How does a small binder grip a patch of strands and loops where oily side chains sit among charged and polar ones? It has to cover the nonpolar surface while giving any polar group it takes out of water a new partner. That is the problem posed by this site on an EfeO-type cupredoxin-like domain-containing protein from Lactobacillaceae. The binder is a nanobody, with three binding loops called CDR1, CDR2 and CDR3.

Target: MSEKNEQVVTVDGKYEPNVLTFNQGDEAVLTFNRTSESGCLDAVQSHDFGFQAKLPLNEKVSFDIPTDKAGEFEFACGMNMVKGKIIIK

Starting nanobody: EVQLVESGGGVVQPGRSLRLSCAASGFTFSHYYMSWVRQAPGKGLEWIGDIDGFGDTNYNPSLKSLVTISRDDSTNTLYLQMNSLRAEDTAIYYCAKVAYYGGGHYDLWGKGTLVTVSS

Structure prediction before any mutation:
């Protein structure tokens, strides 16, 4: 089965939700949907997972998330000021 | 299909320059940190450097003056420029996609391209 566990974060002046949980072994996909021009939220990054991208308004952007390692990992806006958490258990 | 394919290796004389390429397919290249790693004969893997999706680079301090990593997201291509090549730079050069930064954990590797520096 190639079903993915996709979770969507709305980006509207903040991350909503700002904590996401995946299980080890999931085919995990994290999707950002930016709906506001607010703040430093025109880009997202995760130094822990080595991903980043600009977030165009009203255009979904997705990342494959590795899930072979349990832990708590961070994502943040482009200026590293607004933060979220990815939990793999 | 998800893959990384290195090219540009070969035999070069000491003191010359060489640019290696790495073609990425099957994933959104621009979203991920990428790295170059090499392995000299009889040695372990040596990290050369990495580059993030904004073009910012980090290098192994021992190689910093000799190498430049760049990327072209419009062609899904990672580059390694090597200058002033020496015999000790003879190695198989790999490109790799970062999975967990800082720990040398990569979830996709190329097959490598051989660079031989010989007079």

All structures and binding changes here come from computer prediction, with nothing measured at the bench. Residues are numbered sequentially along each chain, without an antibody scheme. Every edit is to the binder and is made on the running best, initially the starting nanobody.

## Y33S and D52H

Binder Y33 in CDR1 rests against target H47 and G50 and hydrogen-bonds to both, while binder D52 in CDR2 grazes target Q52. What happens when they become serine and histidine?

The result is a predicted loss, and the variant cannot be placed reliably on the target. Removing the ring may be responsible, but the two edits cannot be separated.

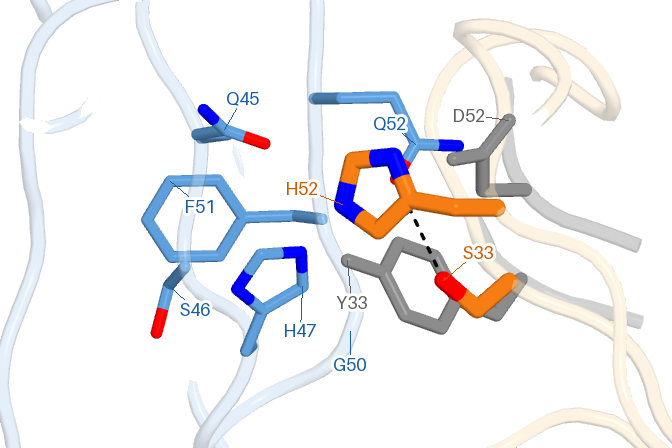
Y33S and D52H near target H47, G50 and Q52, with old side chains gray, new ones orange and target residues blue. The close-ups each come from a single predicted structure, whose polar contacts are dashed; the discussion ignores those that don't recur across predictions.

## H31S and G53T

Binder H31 in CDR1 lies against target A53 and F63, and both it and binder G53 in CDR2 hydrogen-bond to target Q52 through their backbones. How do serine at 31 and threonine at 53 fare?

The variant is a poorer predicted binder, with no dependable pose. Lost histidine packing or crowding by the branched threonine could each explain it.

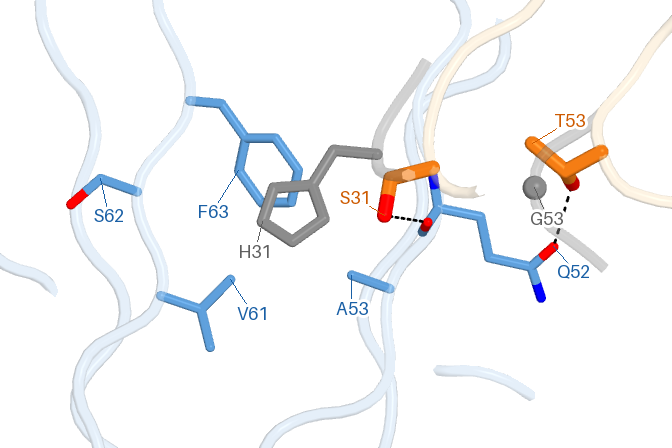
H31S and G53T beside target Q52, A53 and F63.

## Y100W

In CDR3, binder Y100 nestles among target F49, P66, K69 and F73, hydrogen-bonding to D68 and the P66 backbone. What does tryptophan do here?

It is predicted to diminish binding, and its contacts are uncertain. The larger ring system may fit badly, and it lacks tyrosine's hydroxyl.

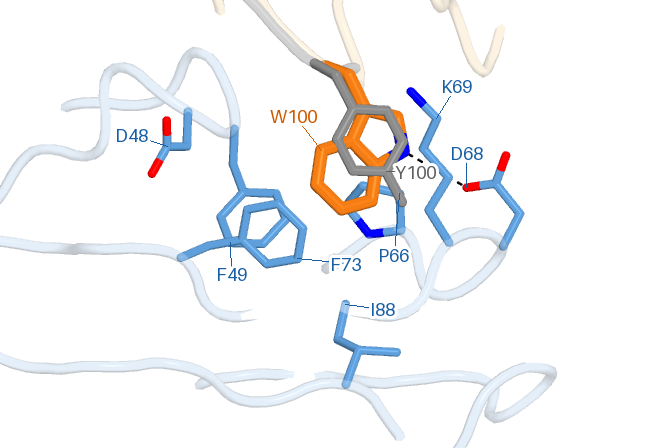
Y100W among target F49, P66, D68 and F73.

## F54M

Binder F54 in CDR2 leans on target Q52. Does it matter if flexible methionine replaces the ring?

Predicted binding is essentially unchanged, so phenylalanine stays. Methionine only brushes target Q52, suggesting that this packing contributes little in the starting design.

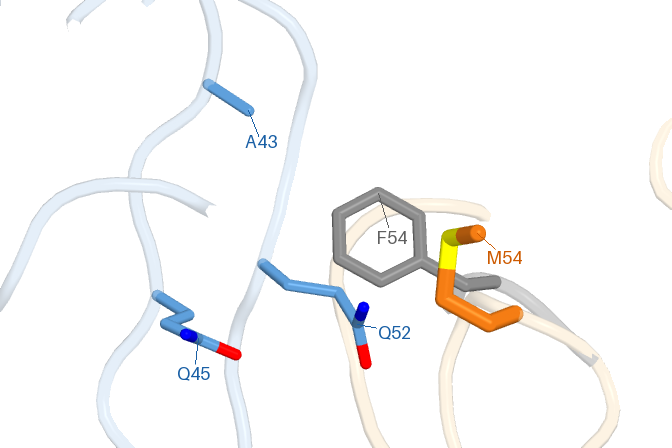
F54M near target A43, Q45 and Q52.

## Y101R

Binder Y101 in CDR3 sits against target H47 and shares a backbone hydrogen bond with target D48. What comes of putting arginine near that acidic residue?

A large predicted loss follows, with no reliable pose. The ring against target H47 probably offers more than a flexible, positively charged side chain can.

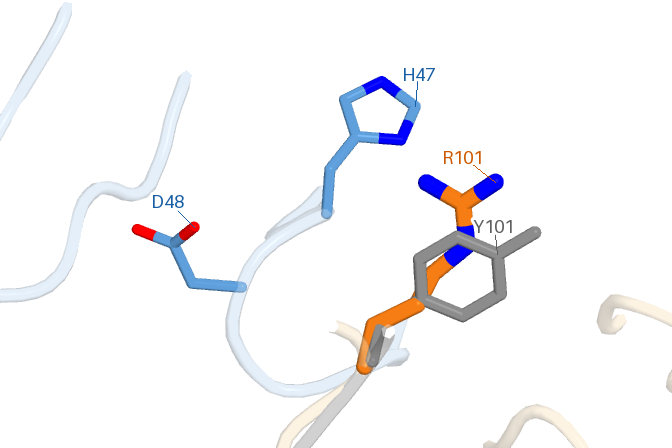
Y101R beside target H47 and D48.

## S30R and D52I

Binder S30 in CDR1 and D52 in CDR2 each just reach target Q52. How does the design respond to arginine at 30 and isoleucine at 52?

The pair is predicted to boost binding, and both edits enter the running best. The backbone of binder R30 hydrogen-bonds to target Q52 as binder G53 loses that bond, and binder F54 gains contact with target Q45. Binder I52 only skims target H47 and Q52. Removing a charge at the interface's edge may help, though neither edit can take sole credit.

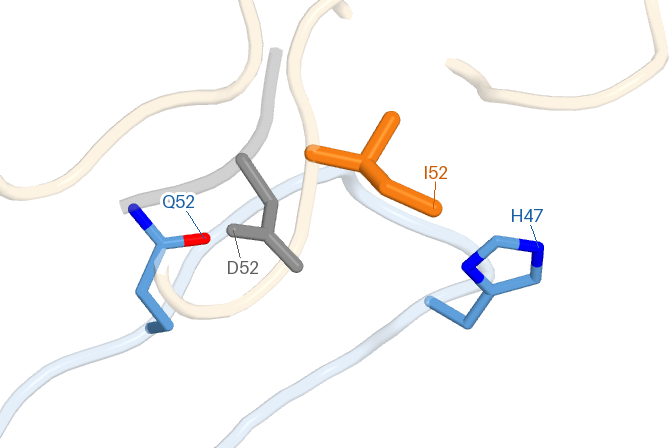
D52I near target H47 and Q52.

## Y33I

Binder Y33 now touches target H47, G50 and Q52, still hydrogen-bonding to the first two. Can hydrophobic isoleucine take its place?

The variant is expected to be a much weaker binder, and its placement is unresolved. Hydrophobicity alone seems insufficient: isoleucine has neither the flat ring nor the polar tip of tyrosine.

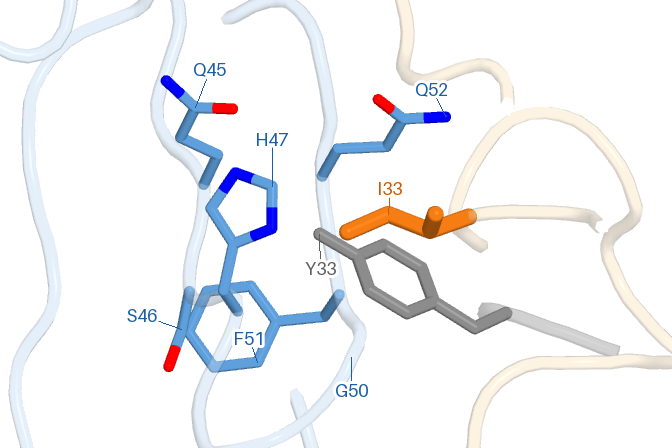
Y33I beside target H47, G50 and Q52.

## H31G

Binder H31 bonds backbone to backbone with target Q52 and contacts target A53 and F63. What if glycine leaves only the backbone?

This edit is predicted to diminish binding sharply, and no trustworthy pose emerges. Glycine could in principle keep the hydrogen bond, so lost packing or a looser loop is the likelier cause.

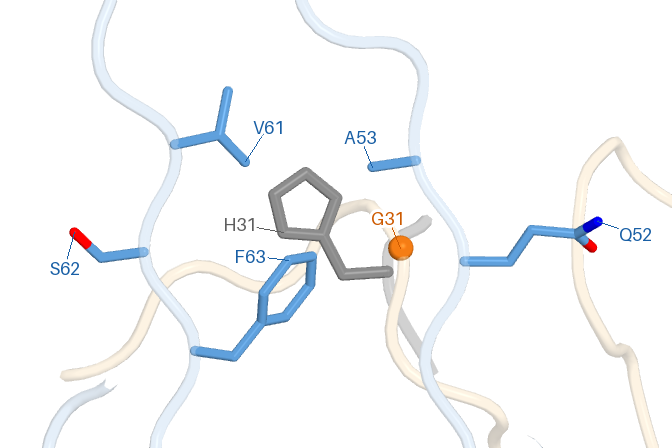
H31G near target Q52, A53 and F63.

## I52Q

Binder I52 makes only glancing contact with target H47 and Q52. How does polar, uncharged glutamine compare?

It brings a predicted gain and joins R30 in the running best. Its own contacts stay marginal, but its neighbours shift. The backbones of binder G53 and F54 hydrogen-bond to target Q52, and binder Y33 reaches target F51. Binder R30 gives up its bond to target Q52, and binder F54 leaves target Q45. Glutamine may act indirectly, by letting CDR2 settle against the target strand.

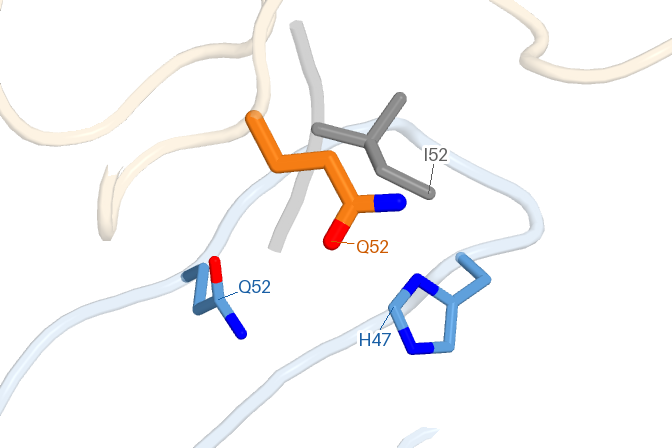
I52Q beside target H47 and Q52.

## Y32L

In CDR1, binder Y32 lies against target F51 and F63 and hydrogen-bonds to the backbone of target D64. Does leucine suit these oily neighbours?

The variant is a far poorer predicted binder. Leucine scarcely reaches target G50 and F51, and binder Y100 loses a hydrogen bond to the target K69 backbone. Tyrosine's length and hydroxyl probably let it serve nonpolar and polar partners at once.

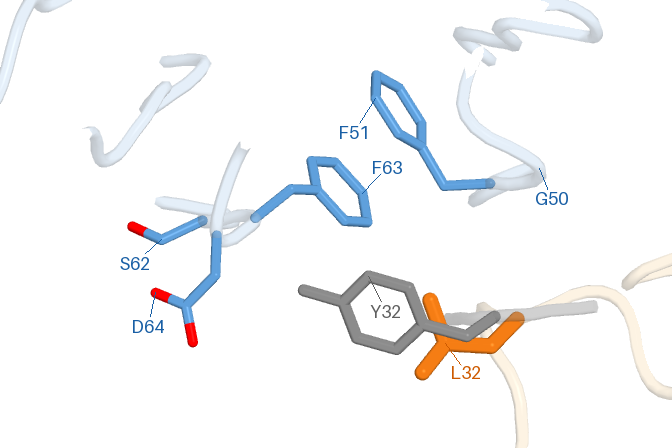
Y32L near target F51, F63 and D64.

## Y33Q and Y101Q

Binder Y33 and Y101 both contact target H47, and their backbones pair with target G50 and D48, respectively. What happens with glutamine at both positions?

The predicted loss is large, and the pose is uncertain. Glutamine can hydrogen-bond but presumably cannot replace the ring surfaces; each edit's share is unknown.

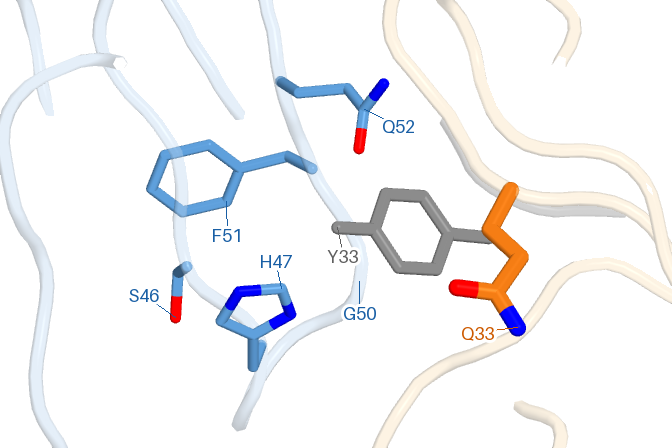
Y33Q beside target H47, G50 and F51.

## Y33I and A99R

Binder Y33 covers target H47, G50 and F51, while binder A99 in CDR3 touches target P66. What does isoleucine at 33 do alongside arginine at 99?

Together they are predicted to diminish binding greatly. Binder R99 keeps the proline contact and forms a salt bridge with target D68, but binder I33 holds only target G50. Binder Y100 loses its bonds to the target P66 and K69 backbones, and binder Y32 leaves target F63. Since Y33I alone also gives a large predicted loss, the salt bridge apparently cannot make up for the missing ring.

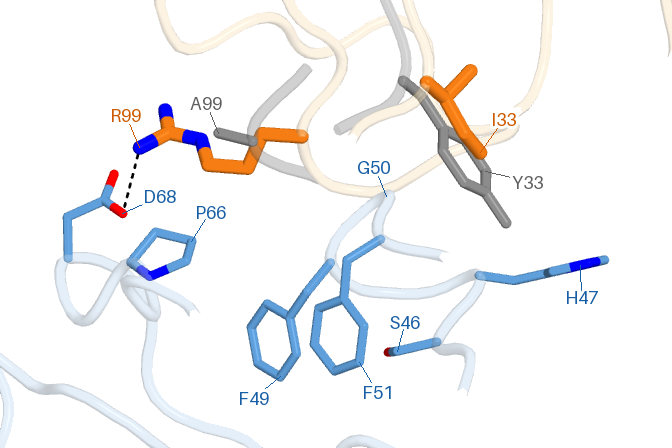
Y33I and A99R with target H47, G50, P66 and D68.

## Q52D

Binder Q52 lightly touches target H47 and Q52. What follows from restoring the original aspartate?

A much weaker binder is expected. Aspartate does sit against target Q52, but binder Y33 loses target F51, and binder F54 loses target A43 and A53. Both isoleucine and glutamine appear in improved designs, suggesting that a short, negatively charged side chain is costly here, perhaps because it must shed water.

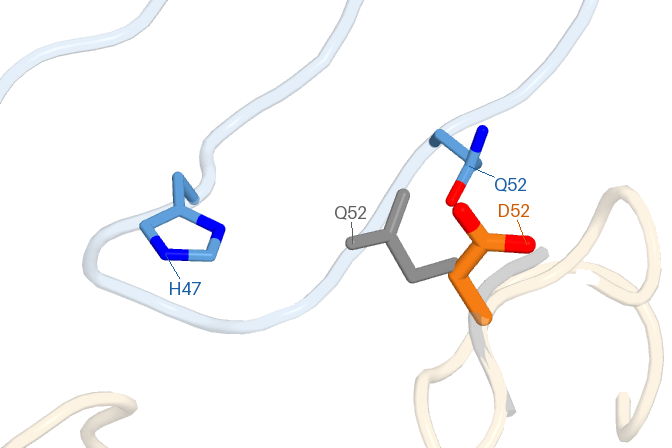
Binder edit Q52D near target H47 and Q52.

## Y32G and V98F

Binder Y32 engages target F51, F63 and D64, whereas binder V98 in CDR3 hardly meets target F49 and G50. What if glycine removes one ring and phenylalanine adds another?

The exchange produces a large predicted loss, without a credible pose. Losing Y32 is a plausible cause, given the leucine variant, but the effect of V98F alone is unknown.

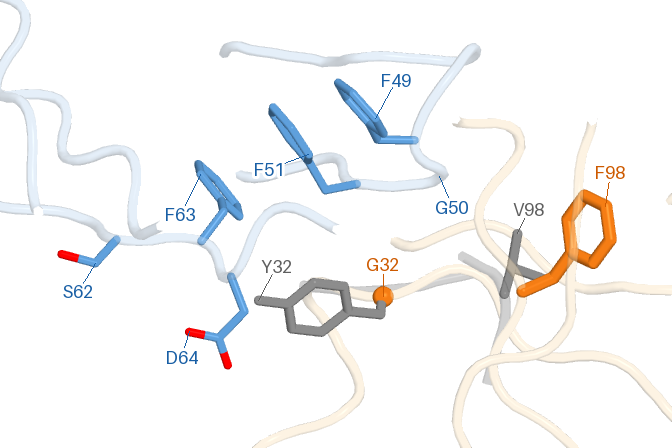
Y32G and V98F, laid onto the earlier design's pose, near target F49, F51 and F63.

## Y100L

Binder Y100 now contacts target F49, P66, D68, K69 and F73, hydrogen-bonding to the middle three. How does leucine fare in this niche?

It makes a poorer predicted binder. Leucine keeps target F49 and F73 but none of the hydrogen bonds, while binder H105 picks up target K69. Together with the tryptophan variant, this suggests that both tyrosine's shape and its hydroxyl matter.

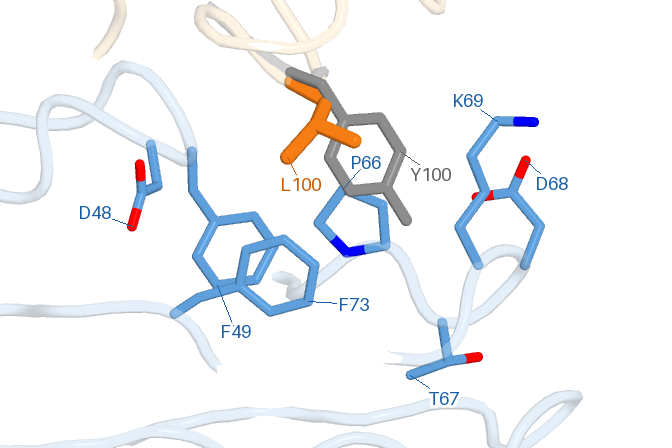
Y100L among target F49, P66, K69 and F73.

## Y101E

Binder Y101 still rests on target H47 and pairs with the target D48 backbone. What does glutamate do beside that histidine?

It is predicted to diminish binding steeply. The contacts alone do not explain this: both persist, glutamate adds packing against target D48, and binder H105 meets target K69. Repulsion from target D48 is possible, but arginine's predicted loss points to the missing ring as a shared cause.

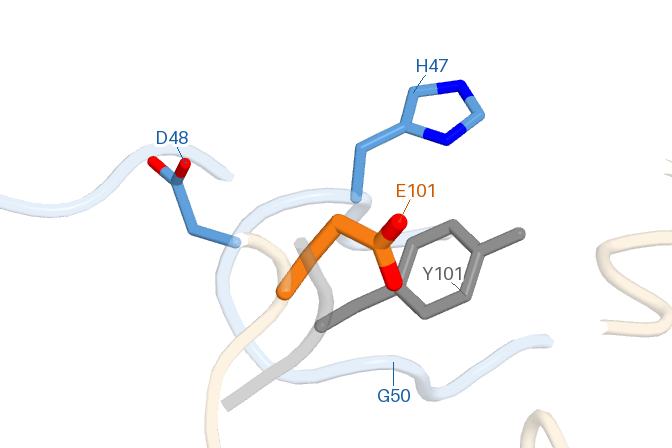
Y101E beside target H47, D48 and G50.

## F54L and Y100L

Binder F54 now spans target A43, Q52, A53 and K54, while binder Y100 links target F49 and F73 to the loop around target D68. What comes of leucine at both?

The variant is expected to be a far weaker binder. Binder L54 keeps most contacts, but L100 moves to bond with the backbones of target H47 and D48. Binder Y101 trades target H47 for F49, and binder Q52 gains a hydrogen bond to target Q52. CDR3 appears to slip out of position, which may explain why the loss exceeds that of Y100L alone.

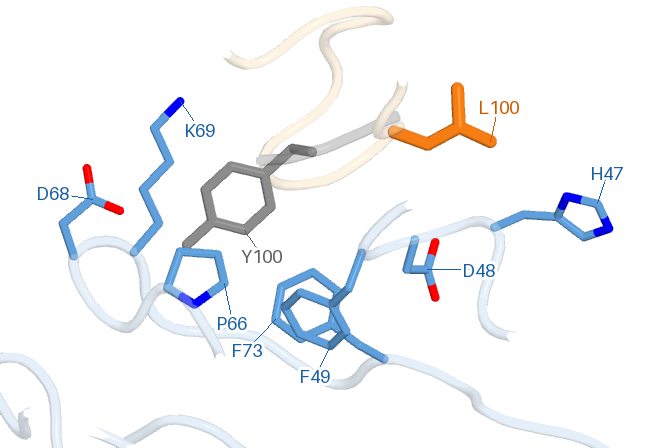
Y100L with target H47, D48, F49 and F73.

## G53A

Binder G53 hydrogen-bonds to target Q52 through its backbone. What does adding a methyl group do?

The variant is a better predicted binder and becomes the running best. Alanine keeps the bond and adds packing against target Q52, which also gains a hydrogen bond from binder Q52, although binder Y32 loses target F63. The methyl probably fills a small gap and may steady the loop.

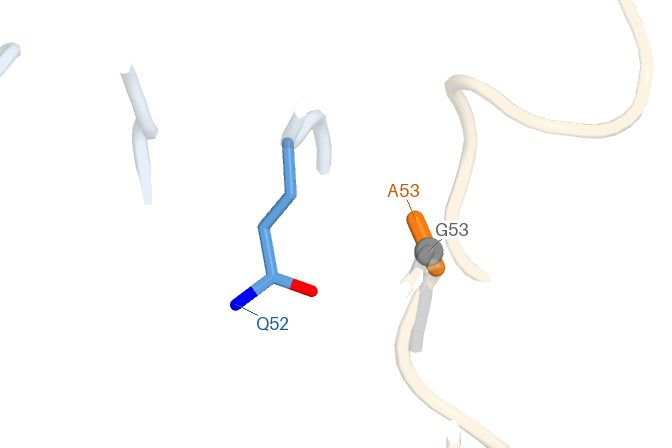
G53A beside target Q52.

## What the target wants

The best design overall carries S30R, D52Q and G53A, and is a far better predicted binder than the start, with a confidently modelled interface.

Final nanobody: EVQLVESGGGVVQPGRSLRLSCAASGFTFRHYYMSWVRQAPGKGLEWIGDIQAFGDTNYNPSLKSLVTISRDDSTNTLYLQMNSLRAEDTAIYYCAKVAYYGGGHYDLWGKGTLVTVSS

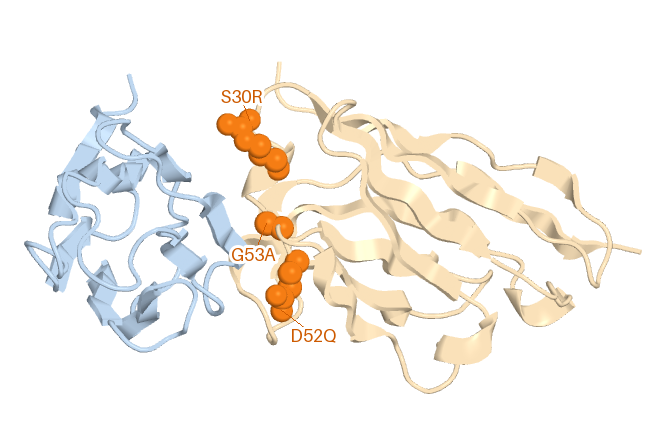
The final complex, with the target pale blue, the binder pale orange and side chains that differ from the start as orange spheres.

The predictions favor aromatic side chains arranged around a row of backbone hydrogen bonds, which join binder H31, Y33 and Y101 to target Q52, G50 and D48. They favor keeping histidine at binder 31 against target A53 and F63, and tyrosine at 33 over target G50 and F51 and at 101 against target H47. Tyrosine is also preferred at binder 32 and 100, where it reaches both target phenylalanines and backbone partners.

In CDR2, the predictions favor a close fit around target Q52, with neutral, polar glutamine at binder 52 and small alanine at 53. Binder 54 holds a bulky nonpolar residue, with methionine matching phenylalanine in the starting design. Binder R30 is carried along, but its own contribution is unproven.

The changes to avoid, by these predictions, are aspartate at binder 52, a charge of either sign at 101, and the smaller, nonaromatic or bulkier substitutes tried for the rings of CDR1 and CDR3. A new salt bridge is unlikely to repay the loss of a well-placed tyrosine.